The starting design was a nanobody modelled against a periplasmic protein from Neisseria, and it met the target mainly through CDR3.

Target sequence: MKKHLFAAAISLAVSTAGAATYTINSKHTHARLSVDHFATGEQSAGFYHLSGNMQFNPQSKTGFADIVIPVDTVRSGSEEVNDYLKSAELFHAARYPQIRFRSTRFHFEGSRLDVVSGSLTMRGKTAPVTLKATQFKCYQHVALKKEVCKGDFKTEIDRTRWGIDSLATTGMSKKVKVDIRIEAAKQ

Starting nanobody: QVQLQESGGGLVQPGGSLRLSCAASGLTSSIDFTGWFRQAPGKEREFVAMISSSGSSTDYADSVKGRFTISRDNGKNTVYLQMDSLKPEDTAVYYCAALYFARDGDNYVPLKISWGQGTQVTVSS

Here is the predicted structure of the unmutated complex.
Amino acid sequence: MKKHLFAAAISLAVSTAGAATYTINSKHTHARLSVDHFATGEQSAGFYHLSGNMQFNPQSKTGFADIVIPVDTVRSGSEEVNDYLKSAELFHAARYPQIRFRSTRFHFEGSRLDVVSGSLTMRGKTAPVTLKATQFKCYQHVALKKEVCKGDFKTEIDRTRWGIDSLATTGMSKKVKVDIRIEAAKQ
Amino acid sequence: QVQLQESGGGLVQPGGSLRLSCAASGLTSSIDFTGWFRQAPGKEREFVAMISSSGSSTDYADSVKGRFTISRDNGKNTVYLQMDSLKPEDTAVYYCAALYFARDGDNYVPLKISWGQGTQVTVSS
């Protein structure tokens, strides 16, 4: 009788929740770029066909993201500008058809996602970037019957770190402002 | 392609004036703006002024507003930079530039710059 009580205590297994995997919703996920030029202008273009996955473990406050951006999906208001962006002068889509971001660390301030650090590969070069989270929420989507996470991120990069240096010394800023909206659904 | 020929540089005292000229030849019909950039020793080349091919639009760097005036003579494919009230910090090589833009609605996206050979301006007492 008493020996069975000790055996029950020994058999306790503890399961912890693992990282959940989320699939990027390309219809609601985009990255917009803007660059200042001389004559007080600001020029912008966007990528509206981002794909990839992310993992998030709320208990351990960890995560992972692997995002792929086909360069040939870049859009401005002009096909001539789209062609220029894809040319050897800039993204060089013919040789480097993809931009890829792989996270290295999710940083939290308390329970709030604050920063995502990672590596950006663009035009055949890889360099570190830091994305400041300006909003990140996960909620149960009633219509989809799935958990959905939405995030807004900002960063500023020096395009010359990736060899994108066209006009960089002559009135087209080296600094690129990047605004990112992500939506991802739990698998 | 386009060929750009600068002239009018030289040595001048502070407070003096110079007029630079840029004659364009070759394939000039696709130029959107013609302008001037300058480069002081050890510095990056910087924008000075530009004028549209129609002559209807001009722009200037803040450091030269009120002292420099850009103009054009469409009959001669020539652009002028009148430089008044010259200061020692205006000392640089001045380059004529042909600027090519793509249109994106009401916005212009700079695509290419074609350069002249440059003309020296020295402001010294």

All structures and binding outcomes here were predicted by computation, and none came from an assay. Residues are numbered sequentially along each chain, not by an antibody scheme.

Binder P110 nestled among target H37, F38, L167 and M172, while binder L99 and F101 also leaned on F38. Binder residues 102 to 104 lay along target G77, S78 and E80, and binder L111 rested on target Y84. From the framework, W115 touched target T170 and E44 formed a salt bridge with target K174. Each mutant was built on, and compared with, the best design so far, called the template.

## Mutant 1: D32N and P110V

The binder bearing D32N and P110V was predicted to stick to the target less well than the starting design. Binder D32, in CDR1, had made no lasting contact, whereas P110 had touched four target residues. That made the proline the likelier loss, but the mutant could not be placed reliably, and neither change was kept.

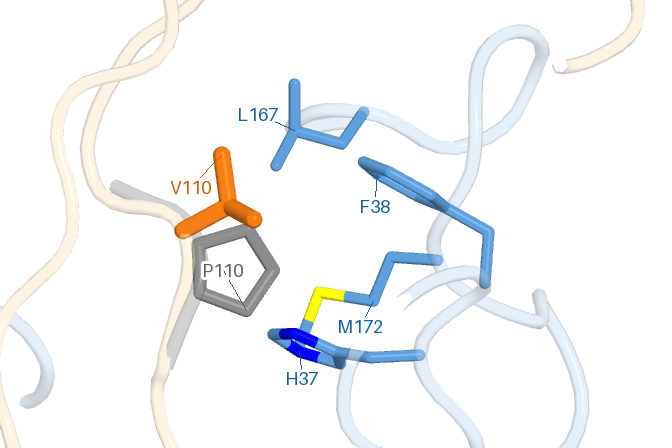
P110V beside target H37, F38, L167 and M172, with the old side chain gray, the new one orange and target residues blue. Here and below, any dashes link polar atoms that lie close in one sampled model; the text follows the consensus of the predictions, so the two can differ.

## Mutant 2: D104N, Y108W and L111K

The modelled interface after D104N, Y108W and L111K was plausibly more stable, and this mutant became the template. Binder N104 traded a hydrogen bond to the target G77 backbone for one to target Q43. Binder W108 only grazed target H37 and T40, losing the tyrosine's backbone bond to H37. Binder K111 kept the packing and backbone bond with target Y84 and added a salt bridge to target E80, which also gained a backbone bond from binder R103. Lysine's greasy stem and charged tip seemed suited to these neighbours, though the credit belonged to the three changes together.

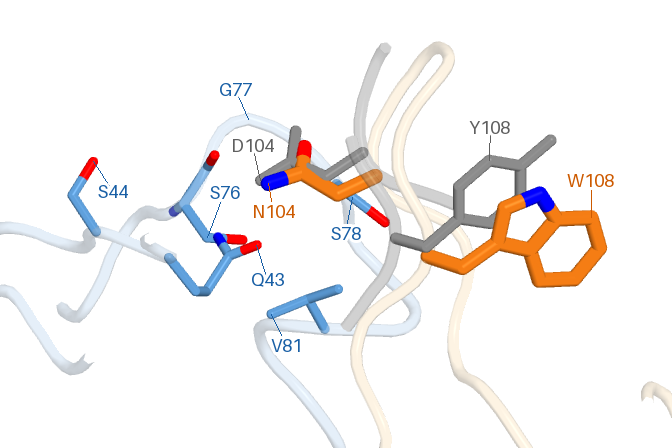
D104N and Y108W with target Q43, S44, S76, G77, S78 and V81.

## Mutant 3: K111F

With K111F engineered in, the target was expected to find the binder a far looser partner. No dependable structure emerged. Phenylalanine could not replace the lysine's salt bridge to target E80, and its rigid ring may have fitted poorly beside target Y84.

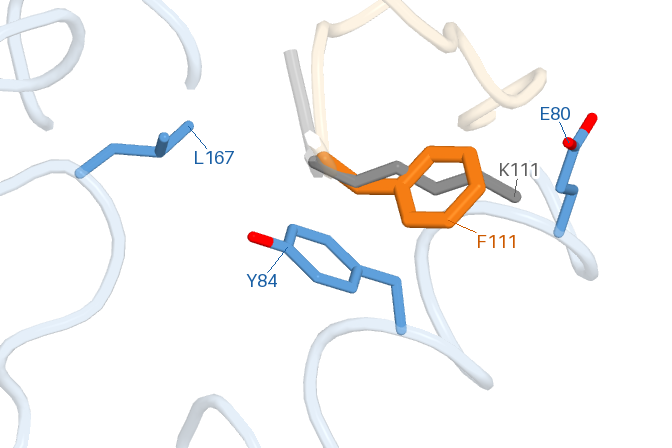
K111F laid onto the earlier design's pose, near target E80, Y84 and L167.

## Mutant 4: N104D and P110I

Calculations indicated that N104D and P110I strongly disfavored complex formation. The pair put a negative charge back where binder N104 had bonded to target Q43, and removed the proline lying against target H37 and F38. With the mutant's placement uncertain, the harm could not be divided between them.

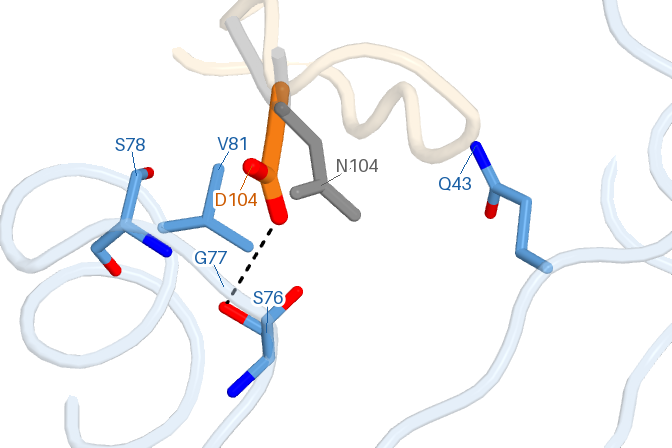
N104D with target Q43, S76, G77, S78 and V81.

## Mutant 5: L99I, W108T and I113Y

Predicted binding strength with L99I, W108T and I113Y was much lower than for the template. Binder L99 and I113 had rested on target F38 and L167 respectively, while W108 had made only light contact. Reshaping two hydrophobic contacts at once may have spoiled the fit, but there was no trustworthy structure to confirm it.

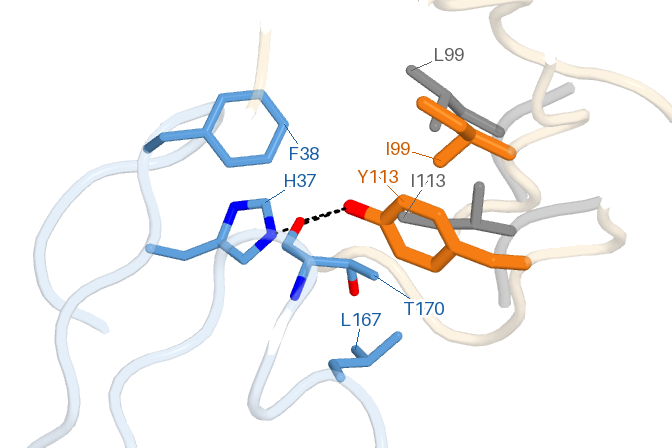
I113Y and L99I with target H37, F38, L167 and T170.

## Mutant 6: D59Y and R103H

The binder carrying D59Y and R103H was predicted to hold the target far more weakly than the template did, and its position was unresolved. Binder D59, in CDR2, had just brushed target A39, and R103 had made backbone bonds to target S78 and E80. Added bulk at 59 or lost positive charge near E80 could have been responsible.

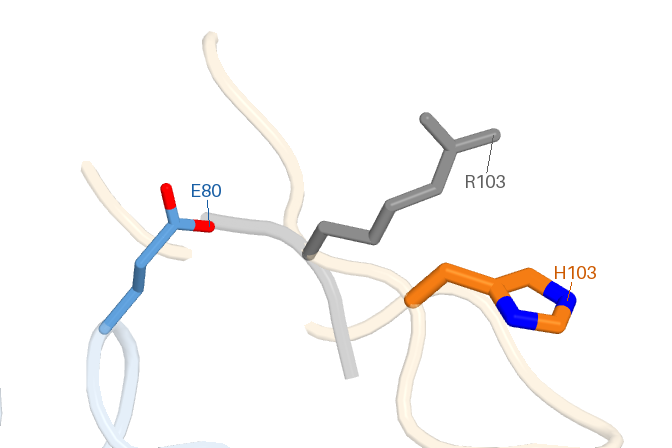
R103H beside target E80.

## Mutant 7: D59G and R103K

After D59G and R103K, the computed interface was plausibly more stable, and both changes were carried forward. Binder G59 made no persistent contact, and K103 preserved the charge and both backbone bonds. Binder N104 and N107 gained hydrogen bonds to the backbones of target S76 and E42 respectively, while P110 lost touch with target L167. The benefit may have come from a resettling of the loop.

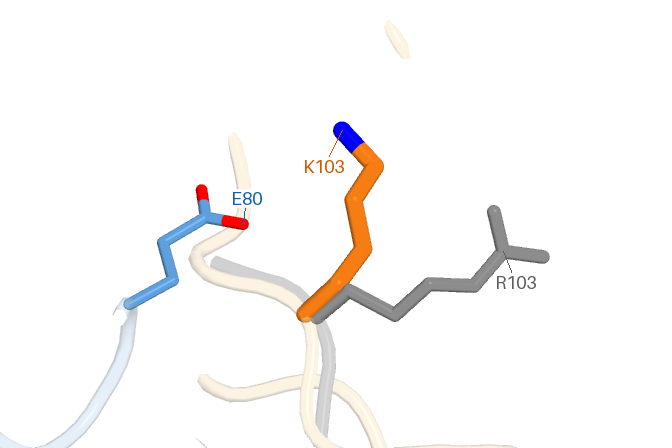
R103K beside target E80.

## Mutant 8: S57R, K103R and K111L

Engineering in S57R, K103R and K111L made the binder a much looser predicted partner, with no reliable placement. Binder S57, in CDR2, had lacked any stable contact, and the other two changes restored starting residues. Losing K111 was a reasonable suspect, given K111F. In this template, however, the lysine engaged target Y84 without the E80 salt bridge, so a broken bridge could not simply be blamed.

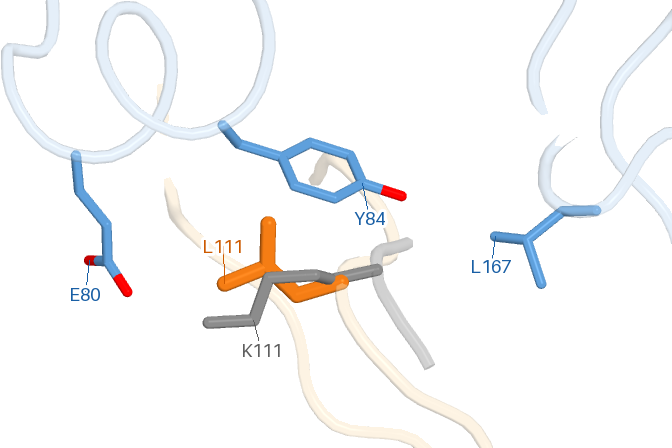
K111L with target E80, Y84 and L167.

## Mutant 9: P110I

Calculations indicated that P110I alone disfavored complex formation. The proline had touched target H37, F38 and M172, whereas isoleucine reached only target L167. Binder L99 and F101 both came off F38, with F101 moving to target T40. New bonds from binder N104 and G105 to the target G77 backbone apparently did not compensate.

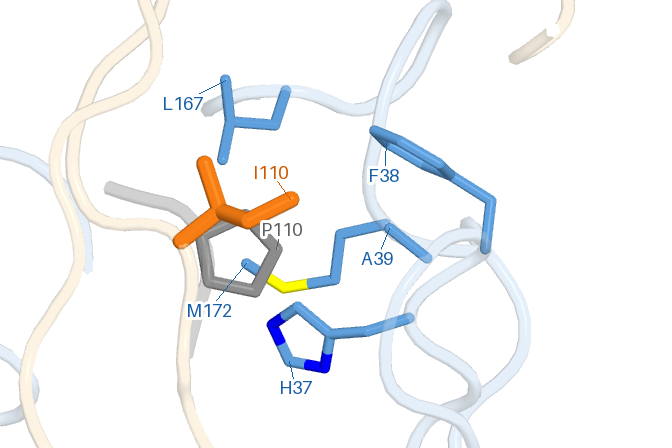
P110I with target H37, F38, A39, L167 and M172.

## Mutant 10: P110V

Modelled binding strength for the P110V mutant seemed lower than for the template. Valine retained target H37 and F38 but lost M172, and binder L99 and F101 again left F38. Both branched replacements thus appeared to disturb the neighbouring packing that proline had supported in this template.

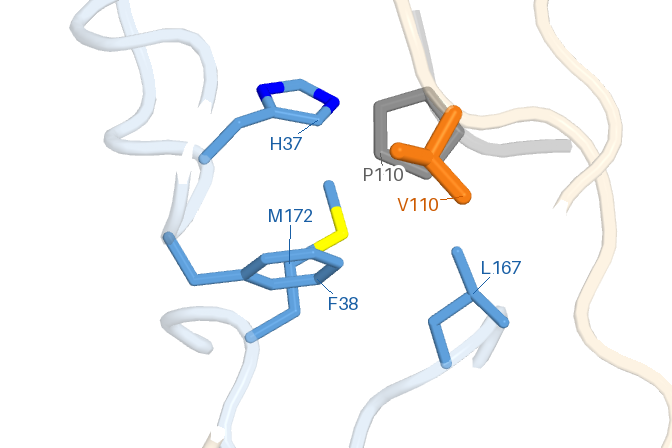
P110V with target H37, F38, L167 and M172.

## Mutant 11: F101A and P110I

The binder bearing F101A and P110I was predicted to stick better than the template, and replaced it. Binder A101 gave up target F38 and only skimmed E80, while I110 formed a backbone bond to target H37. Binder L99 also left F38, but the framework gained contacts, with R45 bonding backbone to backbone with target G171 and F47 meeting target A39.

Because P110I alone had hurt this same template, F101A accounted for the reversal. Removing the ring perhaps gave the altered loop room to settle. F101A was never tested with the proline still present.

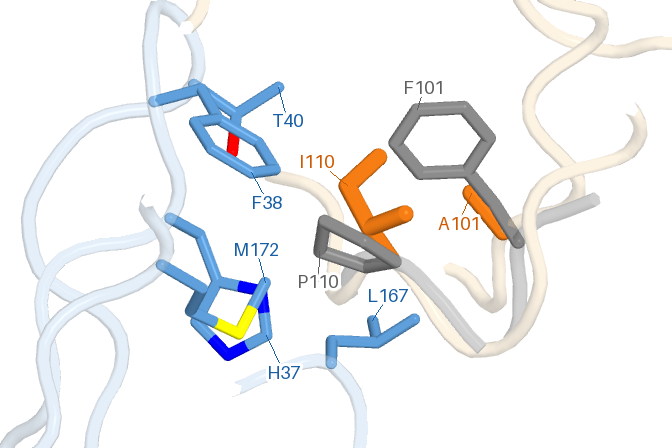
P110I and F101A with target H37, F38, T40, L167 and M172.

## Mutant 12: N107S

The predicted interface after N107S was plausibly more stable, and the change was kept. Asparagine had merely rested against target Q43, whereas serine hydrogen bonded to both Q43 and the target T40 backbone. The shorter side chain probably put its hydroxyl at a better distance from these polar groups.

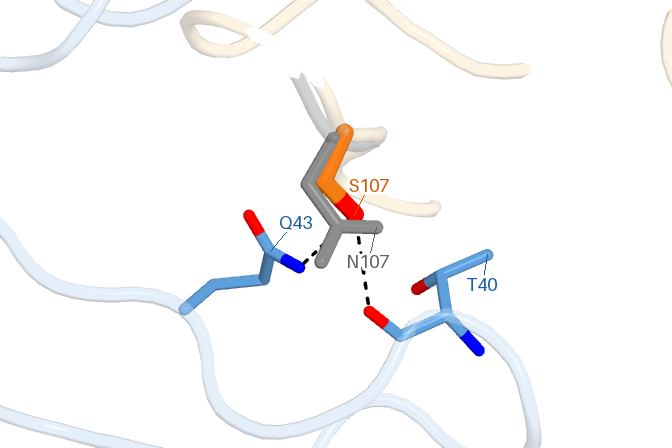
N107S with target T40 and Q43.

## Mutant 13: G105Q and K111D

With G105Q and K111D, the target was expected to find the binder a far looser partner, and no convincing arrangement was found. Binder G105 had bonded backbone to backbone with target G77, possibly in a turn that needed glycine. Aspartate at binder 111 replaced a salt bridge to target E80 with likely repulsion. Either change could have done the damage.

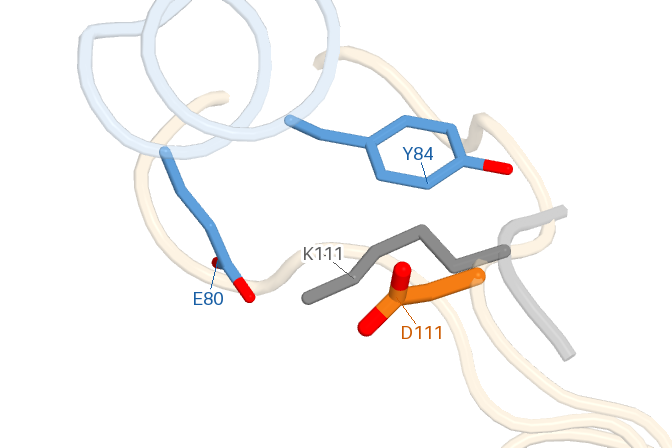
K111D laid onto the earlier design's pose, near target E80 and Y84.

## Mutant 14: A101K

Computed binding strength for A101K seemed lower than for the template. Although the alanine had lain near target E80, lysine found no lasting partner. Binder R45 lost its bond to target G171, F47 left target A39, and S107 lost its bond to target T40. Despite some new packing elsewhere, the long side chain seemed to shift the binder unfavorably.

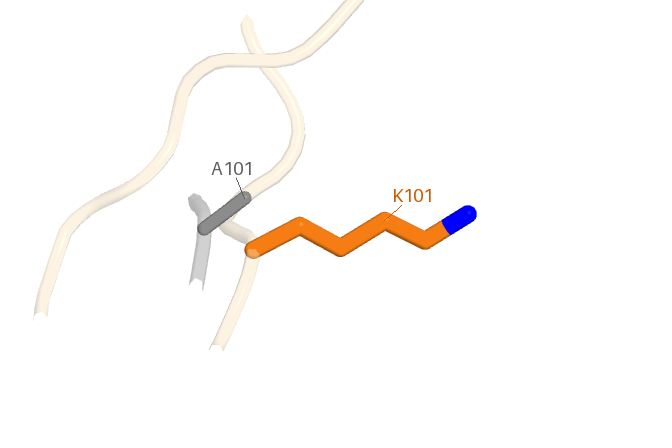
A101K, with no target residue close enough to be drawn.

## Mutant 15: N104S

Calculations indicated that N104S disfavored complex formation. Serine kept the bond to target Q43, but switched from the target G77 backbone to that of S76 and lost target V81. Binder G105, S107 and W108 each lost a hydrogen bond, suggesting that asparagine had helped align this whole stretch.

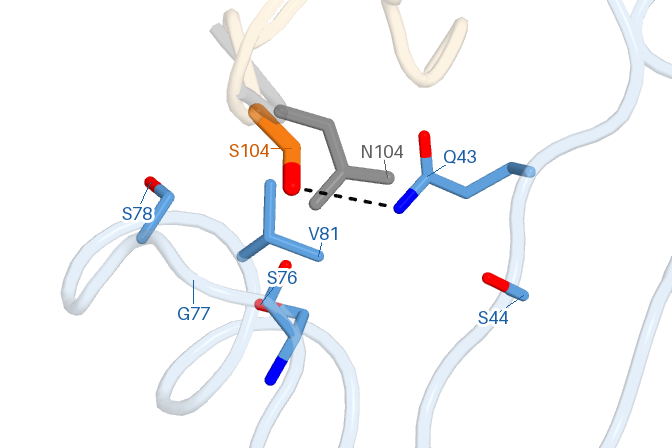
N104S with target Q43, S44, S76, G77, S78 and V81.

## The final design

Mutant 12 was the best overall, carrying D59G, F101A, R103K, D104N, N107S, Y108W, P110I and L111K. Its predicted binding was far better than the starting design's, though confidence in its modelled interface was only moderate.

Final nanobody: QVQLQESGGGLVQPGGSLRLSCAASGLTSSIDFTGWFRQAPGKEREFVAMISSSGSSTGYADSVKGRFTISRDNGKNTVYLQMDSLKPEDTAVYYCAALYAAKNGDSWVIKKISWGQGTQVTVSS

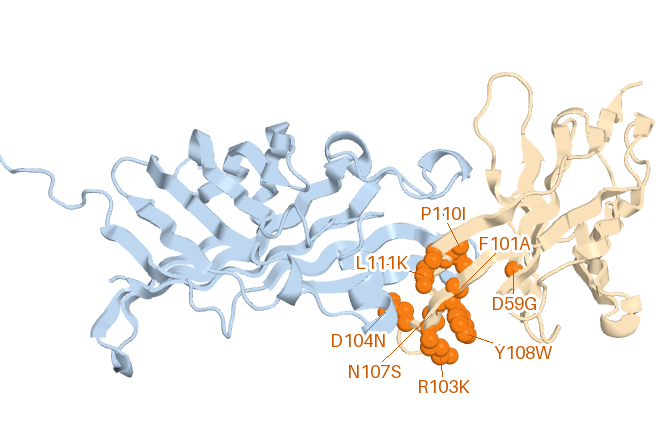
The whole final complex, with the target pale blue, the binder pale orange and side chains that differ from the start as orange spheres.

## What the target wanted

The predictions favored a CDR3 hydrogen bonded along target T40, Q43, G77 and S78, with lysine at binder 103, asparagine at 104, glycine at 105 and serine at 107, backed by main-chain bonds from W108. They also favored lysine at binder 111, where it could lie on target Y84 and pair with E80.

Hydrophobic binder residues supplied the packing: V109 against target V81 and Y84, I113 and W115 around target L167 and T170, and framework F37 and F47 on target F38. Binder E44 and R45 added polar links to target K174 and G171.

Binder positions 101 and 110 were best treated as a pair, since isoleucine at 110 was favored only alongside the small alanine at 101. The predictions argued against replacing P110 with a branched residue while F101 remained, putting lysine at 101, or shortening N104 to serine. Every mutant that gave up K111 was predicted to bind far worse, although only phenylalanine was tested there alone.